Substitutions in a minibinder against Fusarium AAED1

The target is the thioredoxin-like protein AAED1 from Fusarium.

Target sequence: MASACELSQEDDPLGPSNDTPPSIEELKAVEDIPVLDDKGVGRPFKSLYSGPESSGRVLVVFARHFLCGSCSKYTKFLSEEASPEKIAPSNTSIVIIGSGVPEVIKMYIEKTGCKHPVYVEPTGKLFEGLGMITTSVEGPAKDYASESTTYYFFQSLFNLIRGLLAGYPVTKVGKANQQGGEFMFEGGEEARMVTWCHRMRGSRDHTPTEKILKVIFPEN

Starting binder sequence: GPLSQEQKEAVYYAEEMLRQMKQNFEDKIAASEDEEEKERLREEFRGIRDYFYDNILPPIEND

The predicted pose of the binder on its target:
Amino acid sequence: MASACELSQEDDPLGPSNDTPPSIEELKAVEDIPVLDDKGVGRPFKSLYSGPESSGRVLVVFARHFLCGSCSKYTKFLSEEASPEKIAPSNTSIVIIGSGVPEVIKMYIEKTGCKHPVYVEPTGKLFEGLGMITTSVEGPAKDYASESTTYYFFQSLFNLIRGLLAGYPVTKVGKANQQGGEFMFEGGEEARMVTWCHRMRGSRDHTPTEKILKVIFPEN
Amino acid sequence: GPLSQEQKEAVYYAEEMLRQMKQNFEDKIAASEDEEEKERLREEFRGIRDYFYDNILPPIEND
Repeated sequence: MASACELSQEDDPLGPSNDTPPSIEELKAVEDIPVLDDKGVGRPFKSLYSGPESSGRVLVVFARHFLCGSCSKYTKFLSEEASPEKIAPSNTSIVIIGSGVPEVIKMYIEKTGCKHPVYVEPTGKLFEGLGMITTSVEGPAKDYASESTTYYFFQSLFNLIRGLLAGYPVTKVGKANQQGGEFMFEGGEEARMVTWCHRMRGSRDHTPTEKILKVIFPEN
Repeated sequence: GPLSQEQKEAVYYAEEMLRQMKQNFEDKIAASEDEEEKERLREEFRGIRDYFYDNILPPIEND
């Protein structure tokens, strides 16, 4: 065969994403940052992907703020098409991390039907330390978020109204311009490393559903 | 009556979201070379803004 076909990212108005996995040193810099559960109980970030209960691969998904309509659809997709039961045969689990306060975790789970564990890191230092950016730029439509920009704008506003009426602290859901990403942790006996990642370049820029499923189910 | 602190913050947050949307439309308009497309985008944003003030802001202010 001639040399392998040149692999290139699709032409994309945002340009290429920064998908370089963090180094071991970069991971060590963030591994002790506390993440909080829905009761406000902290644990070090590394506890999510290492230790005696973390024997498989762990896909850590960093969501944008918890009012985000397009992010809610991605989380709903992960809960339905990559549920814990469906991904367990691939020795894989998924964890969702937001940047708001713990008090909005329940709101997010109720909205999305999320079946994966959800944590928050309110200072944003974990997002920053893993190279996720802040920007107000909107990404192009993706398969999980195929409606118009206007549709998701109003979805986010309706989420704000519903959360406010239900008594949640809807302004403490994370910064609106904070972008997320997806990081697959796996590796050797002594330390886990990130073997694949994607960092969002703007809103609606989570890894498309068909691609993330190939990351989760690499033998399909 | 006067708005609570939580209502004031929610109004501010919602208006910040609208301003970001306005900027997004302005960027799309600036990038277009099609005058008909520009006018469609202007009309679309005017509709968004009108809907926002008519339907989004009142429930926040009347929580």

However plausible they seem, the structures and binding effects described here are computed predictions, not measurements.

Introducing I60W is predicted to lower binding relative to the starting design, which serves as the current lead. I60, in the binder's second helix, rests against target L160. With tryptophan there, the binder cannot be placed reliably on the target. The indole ring may be too bulky for a site that accommodates isoleucine, and I60 stays.

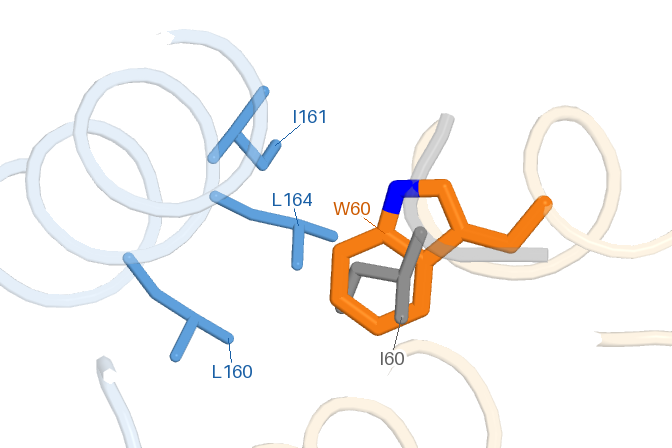
I60W beside target L160, I161 and L164, with the old side chain in gray, the new one in orange and target residues in blue. Throughout, dashed lines are the polar contacts of just the one model drawn; a bond that most other predictions lack is treated as absent in the text.

Relative to the current lead, A14L+N24Y makes the modelled interaction weaker. Both positions lie in the binder's first helix, where A14 grazes target L157 and N24 grazes target E138 and T149. The mutant has no dependable bound structure. Both side chains grow, so crowding is plausible, but neither substitution can be blamed alone.

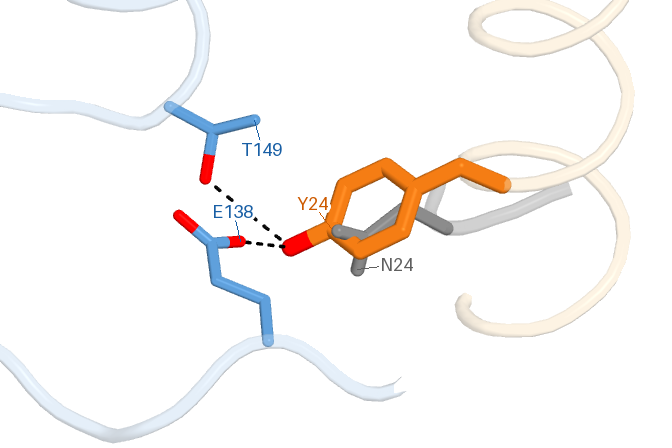
N24Y with target E138 and T149.

The F52W mutant should bind the target less avidly than the current lead. F52, in the second helix, lies against target L157, whereas the mutant's placement is uncertain. Since tryptophan is also aromatic, the size and shape of the ring probably matter here.

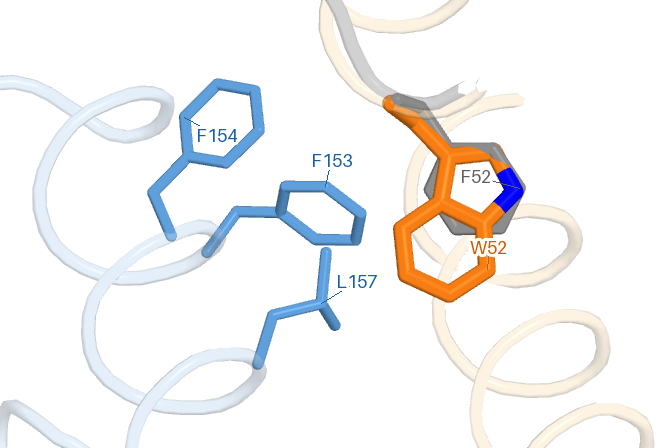
F52W with target F153, F154 and L157.

Consider K28Q. Predicted affinity is neither appreciably raised nor lowered. K28, in the first helix, only brushes target E138 and T149, and glutamine makes no lasting contact. The positive charge seems to contribute little in this design, and the current lead is retained.

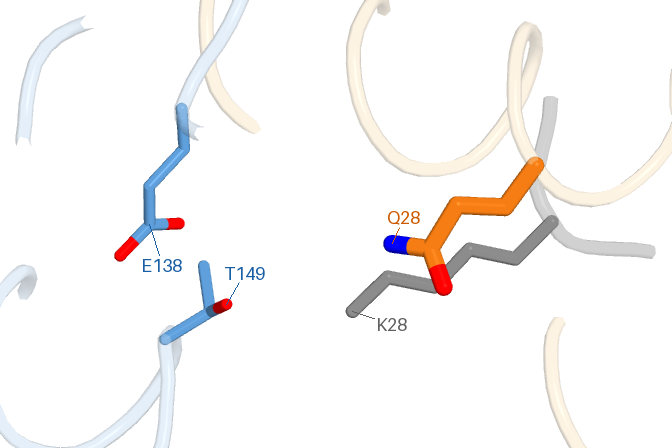
K28Q with target E138 and T149.

The Y12E+Q20M change greatly helps predicted binding. Position 12 of the first helix has no persistent target contact as either tyrosine or glutamate. Q20 lies against target S136, while M20 also reaches A176 and N177, all in target loops. Elsewhere, binder Y13 gains a hydrogen bond to the backbone of target A176, and binder N24 gains bonds to the backbone of target S136 and E138.

The flexible, nonpolar methionine may seat the helix more snugly against these loops, although a contribution from Y12E cannot be excluded. This mutant becomes the current lead.

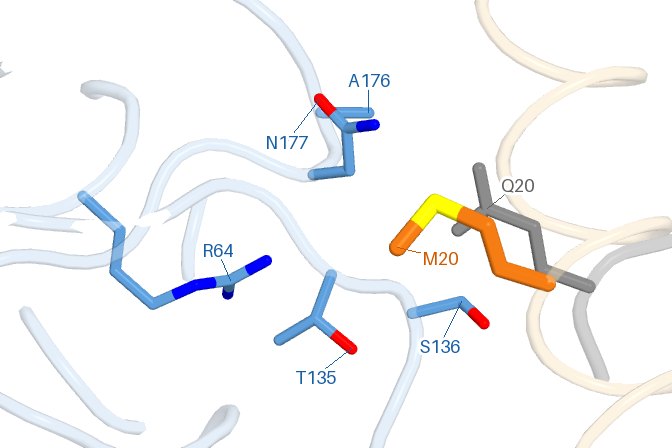
Q20M with target R64, T135, S136, A176 and N177.

Introducing N24K is expected to lower binding. The amide of binder N24 hydrogen bonds to the backbone of target S136 and E138. Lysine stays against E138 and forms a salt bridge with it, but gives up those backbone bonds. The charge pair apparently does not repay the loss, and N24 is kept.

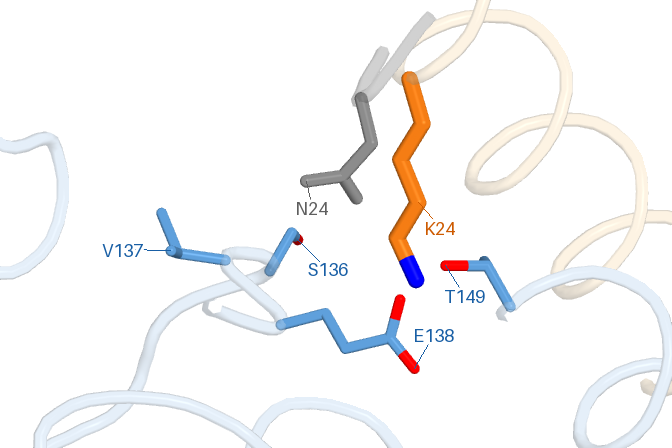
N24K with target S136, V137, E138 and T149.

Compared with the current lead, Y13L makes the predicted interaction much weaker. The ring of binder Y13 nestles among target L67, L160, T171, V173 and A176, and the residue hydrogen bonds to the backbone of G174 and A176. No trustworthy complex emerges with leucine. Being shorter and lacking a hydroxyl, it presumably can neither fill this site nor bond to the loop.

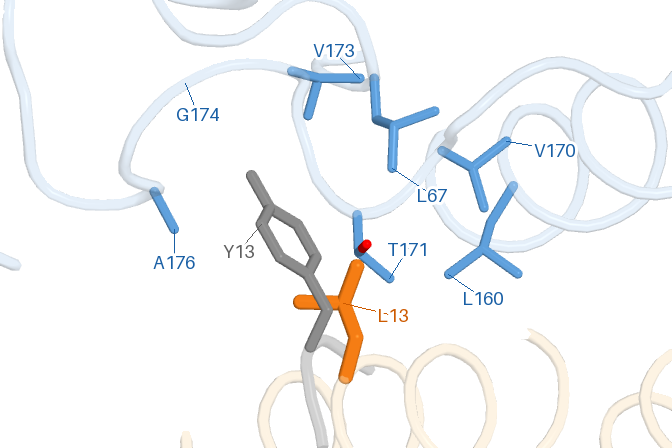
Y13L amid target L67, L160, T171, V173, G174 and A176.

The M17T+N24K mutant should bind far less avidly than the current lead. M17, in the first helix, lies across S156 and L157 of a target helix, while N24 bonds to the target backbone at S136 and E138. How the mutant would dock is unclear. N24K is already unfavorable alone, and the larger loss here suggests that the short, polar, beta-branched threonine adds a cost of its own.

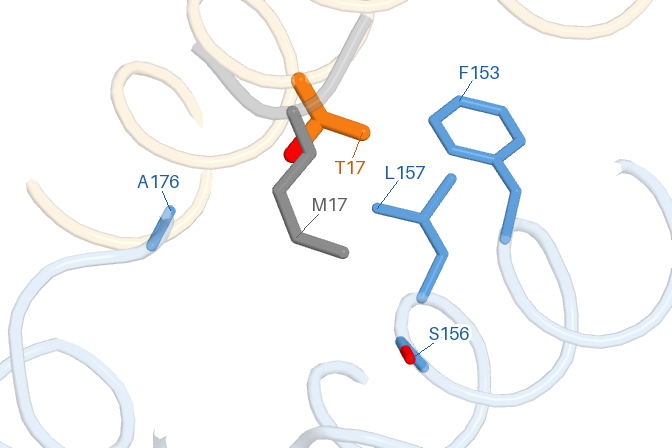
M17T, laid onto the earlier design's pose, with target F153, S156, L157 and A176.

Consider Y13F+M20Q. Relative to the current lead, computed affinity is sharply lowered. Binder F13 still meets target L67, L160, T171 and V173, but it loses the packing against A176 and, having no hydroxyl, the backbone bonds to G174 and A176. Binder Q20 retains only target A176, and N24 loses its bonds to the target backbone. Hydrophobic contact by the ring thus seems insufficient to hold the loops, though the effects of the two substitutions cannot be separated.

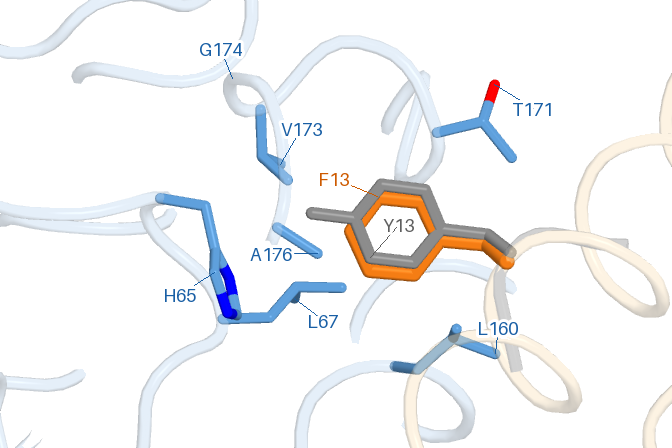
Y13F amid target L67, L160, T171, V173, G174 and A176.

The P59A+D63P change helps modelled binding. P59, in the second helix, sits against target I161, which alanine touches only lightly. At the binder's tail, D63 meets target L164 and L165, while proline keeps just L165. These contacts do not explain the gain. Replacing a helical proline may steady the helix, and removing a charged side chain may suit the neighboring target leucines. Both substitutions pass into the current lead.

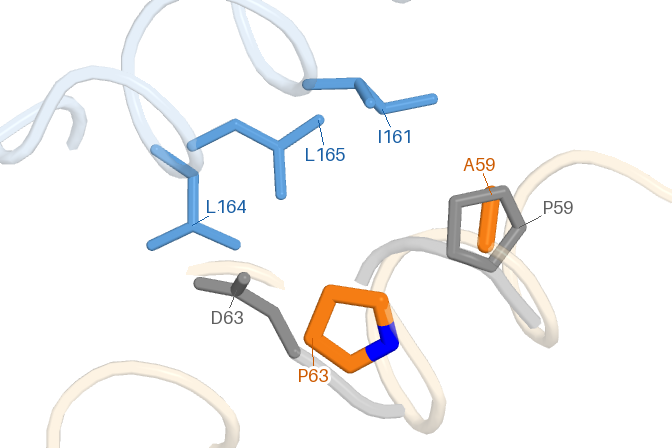
P59A+D63P with target I161, L164 and L165.

Introducing A14L+E44I is predicted to lower binding severely. Binder A14 sits just within reach of target L157 and L160, and E44, in the second helix, hydrogen bonds to target T150. The mutant yields no reliable docking. Isoleucine cannot supply that side-chain bond, and leucine may crowd the target helix. A14L has now appeared in two unfavorable pairs, which casts suspicion on it without isolating its effect.

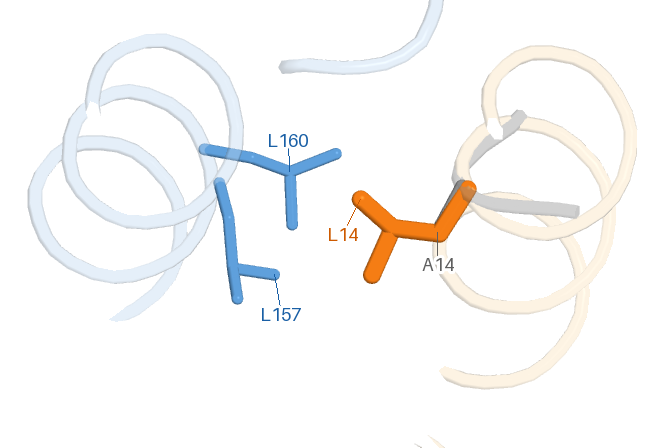
A14L with target L157 and L160.

Relative to the current lead, M17L+Q23K makes the computed interaction neither clearly stronger nor weaker. Binder M17 contacts target L67, S156 and L157, whereas leucine meets F153. Position 23 only skims target S136 with either side chain. Binder Y13 also loses its bond to target A176, and binder M21 its contact with target T149. The new hydrophobic contact may offset these losses, but the pair is not carried forward.

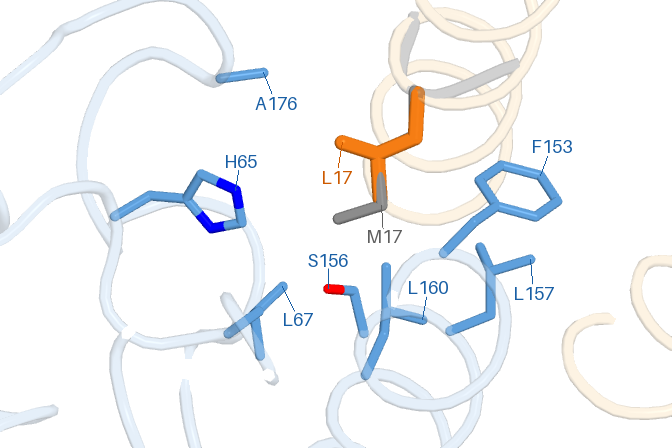
M17L with target L67, F153, S156, L157 and their neighbors.

The M21Q+F25M mutant should bind about as well as the current lead. In the first helix, M21 lies against target T149, T150 and F153. Glutamine keeps the F153 contact and hydrogen bonds to T149, apparently an even trade of packing for polar bonding. Binder F25 scarcely reaches target T150, and methionine there finds no regular partner. The current lead stands.

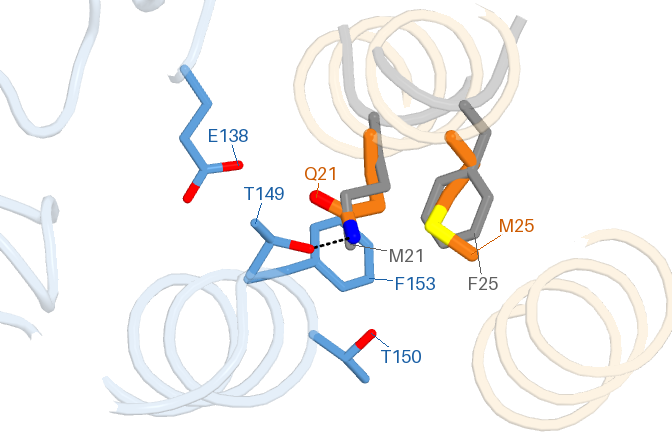
M21Q+F25M with target E138, T149, T150 and F153.

Consider M21K. The predicted affinity of this binder is raised. Like methionine, lysine lies against target T150 and F153, but it also forms a salt bridge with E138 and hydrogen bonds to the side chain and backbone of T149. Binder N24 shifts its bond with target E138 from the backbone to the side chain.

Lysine seems to suit this border between a hydrophobic helix face and an acidic loop residue. Its methylene chain preserves packing, while its tip supplies a charge that methionine and glutamine both lack. M21K joins the current lead.

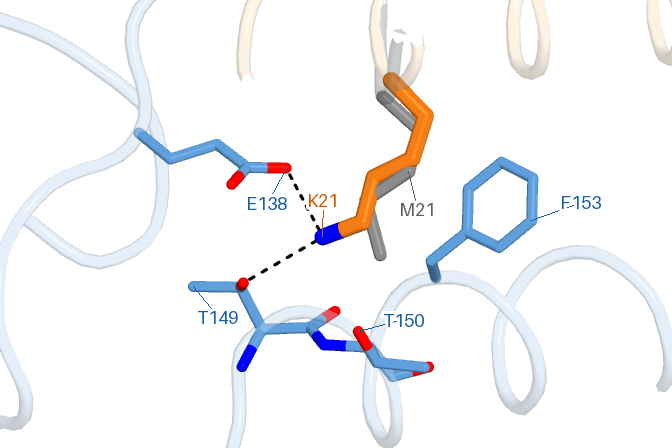
M21K with target E138, T149, T150 and F153.

The I56A change hurts predicted binding. I56, in the second helix, fits among target F154, L157, F158 and I161, whereas alanine makes only glancing contact with L157 and I161. A methyl group is probably too small to cover this hydrophobic patch, and isoleucine is retained.

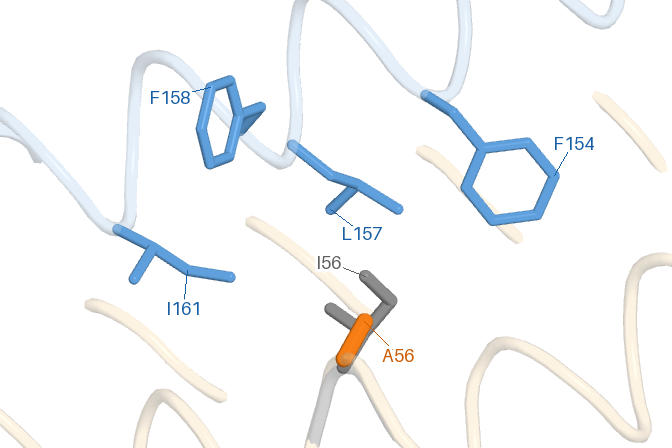
I56A with target F154, L157, F158 and I161.

Introducing M17V+I48W is expected to lower binding greatly. Binder M17 contacts target F153, S156 and L157, and I48, from the second helix, contacts target T150, F153 and F154. The mutant cannot be positioned with confidence. Valine may fall short of the target helix while tryptophan crowds it, but either could account for the loss.

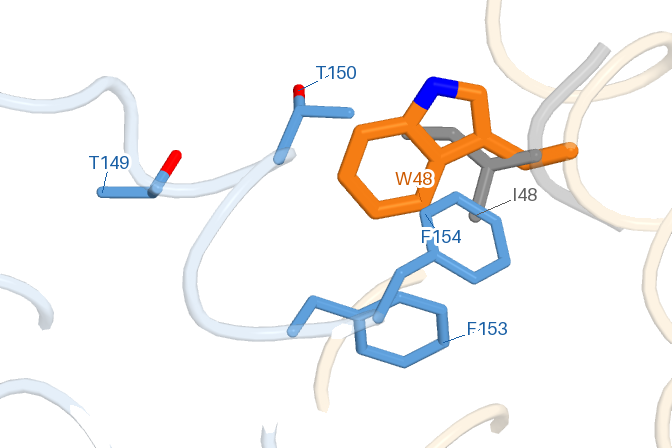
I48W with target T149, T150, F153 and F154.

Against the current lead, N24R+A59L leaves the modelled interaction about as strong. Binder R24 stays against target E138 but lacks asparagine's hydrogen bonds to S136 and E138, and binder Y13 loses its bond to target A176. At binder position 59, alanine and leucine both rest on target I161. The contacts do not show why the lost bonds cost so little, though the larger leucine might compensate. Neither substitution is adopted.

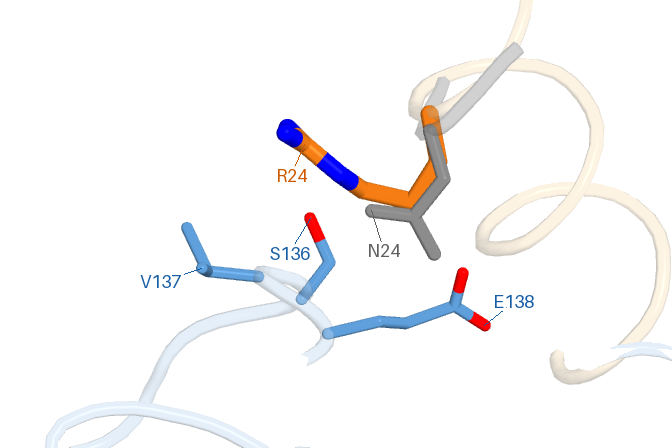
N24R with target S136, V137 and E138.

The Q23Y+F25H mutant should bind much as the current lead does. Tyrosine, like binder Q23, only brushes target S136, and histidine gives up the faint contact of F25 with target T150. Binder N24 trades its backbone bond to target S136 for one to E138, and binder K28 gains a salt bridge with E138. Positions 23 and 25 appear peripheral, and the current lead is unchanged.

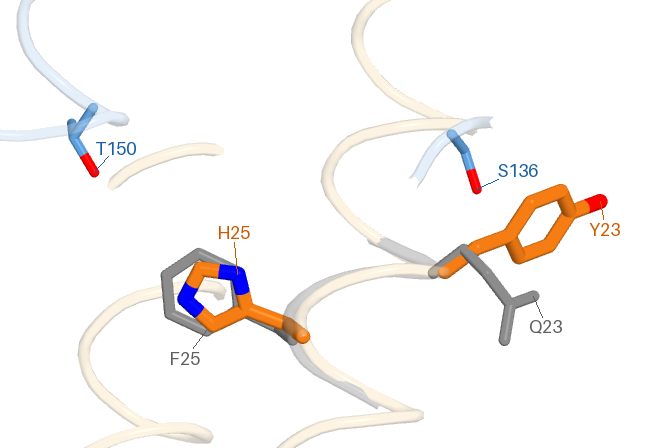
Q23Y+F25H with target S136 and T150.

The best design of the series carries Y12E+Q20M+M21K+P59A+D63P. It is predicted to bind far better than the starting design, and its interface is modelled with confidence.

Final binder sequence: GPLSQEQKEAVEYAEEMLRMKKQNFEDKIAASEDEEEKERLREEFRGIRDYFYDNILPAIENP

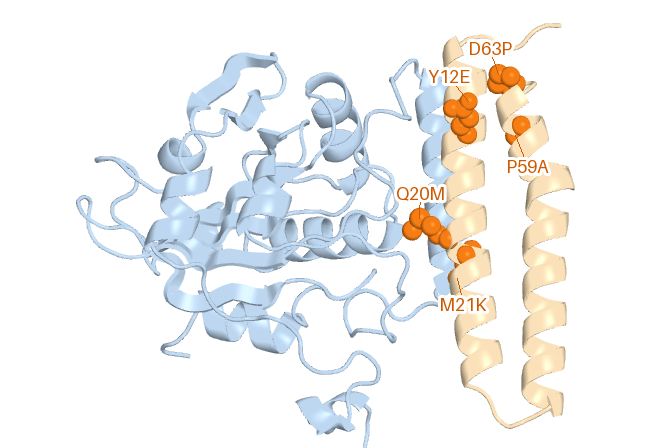
The final complex, with the target in pale blue, the binder in pale orange and side chains that differ from the start as orange spheres.

The predictions favor a binder that covers the target's hydrophobic helical surface, from F153 to L165, with nonpolar side chains of matching size. Binder M17, L18, I48, Y51, F52, I56 and I60 do this, followed by A59 and P63, which are favored as a pair. Leucine appears tolerable at position 17, whereas threonine and valine occur there only in strongly disfavored pairs.

At the target's loops, the predictions favor packing combined with well-placed polar groups. On the binder, this means tyrosine at 13 for its ring and backbone hydrogen bonds, methionine at 20 (introduced with E12) against target S136, A176 and N177, and lysine at 21 to link target F153, T149 and E138. Asparagine is preferred to lysine at 24, although arginine is tolerated alongside A59L. Positions 23, 25 and 28 seem more permissive.

The predictions argue against leucine at binder position 13, alanine at 56 and tryptophan at 52 or 60. With less certainty, because they occur only in pairs, Y13F, A14L, N24Y, E44I, I48W and a return to glutamine at 20 are also best avoided.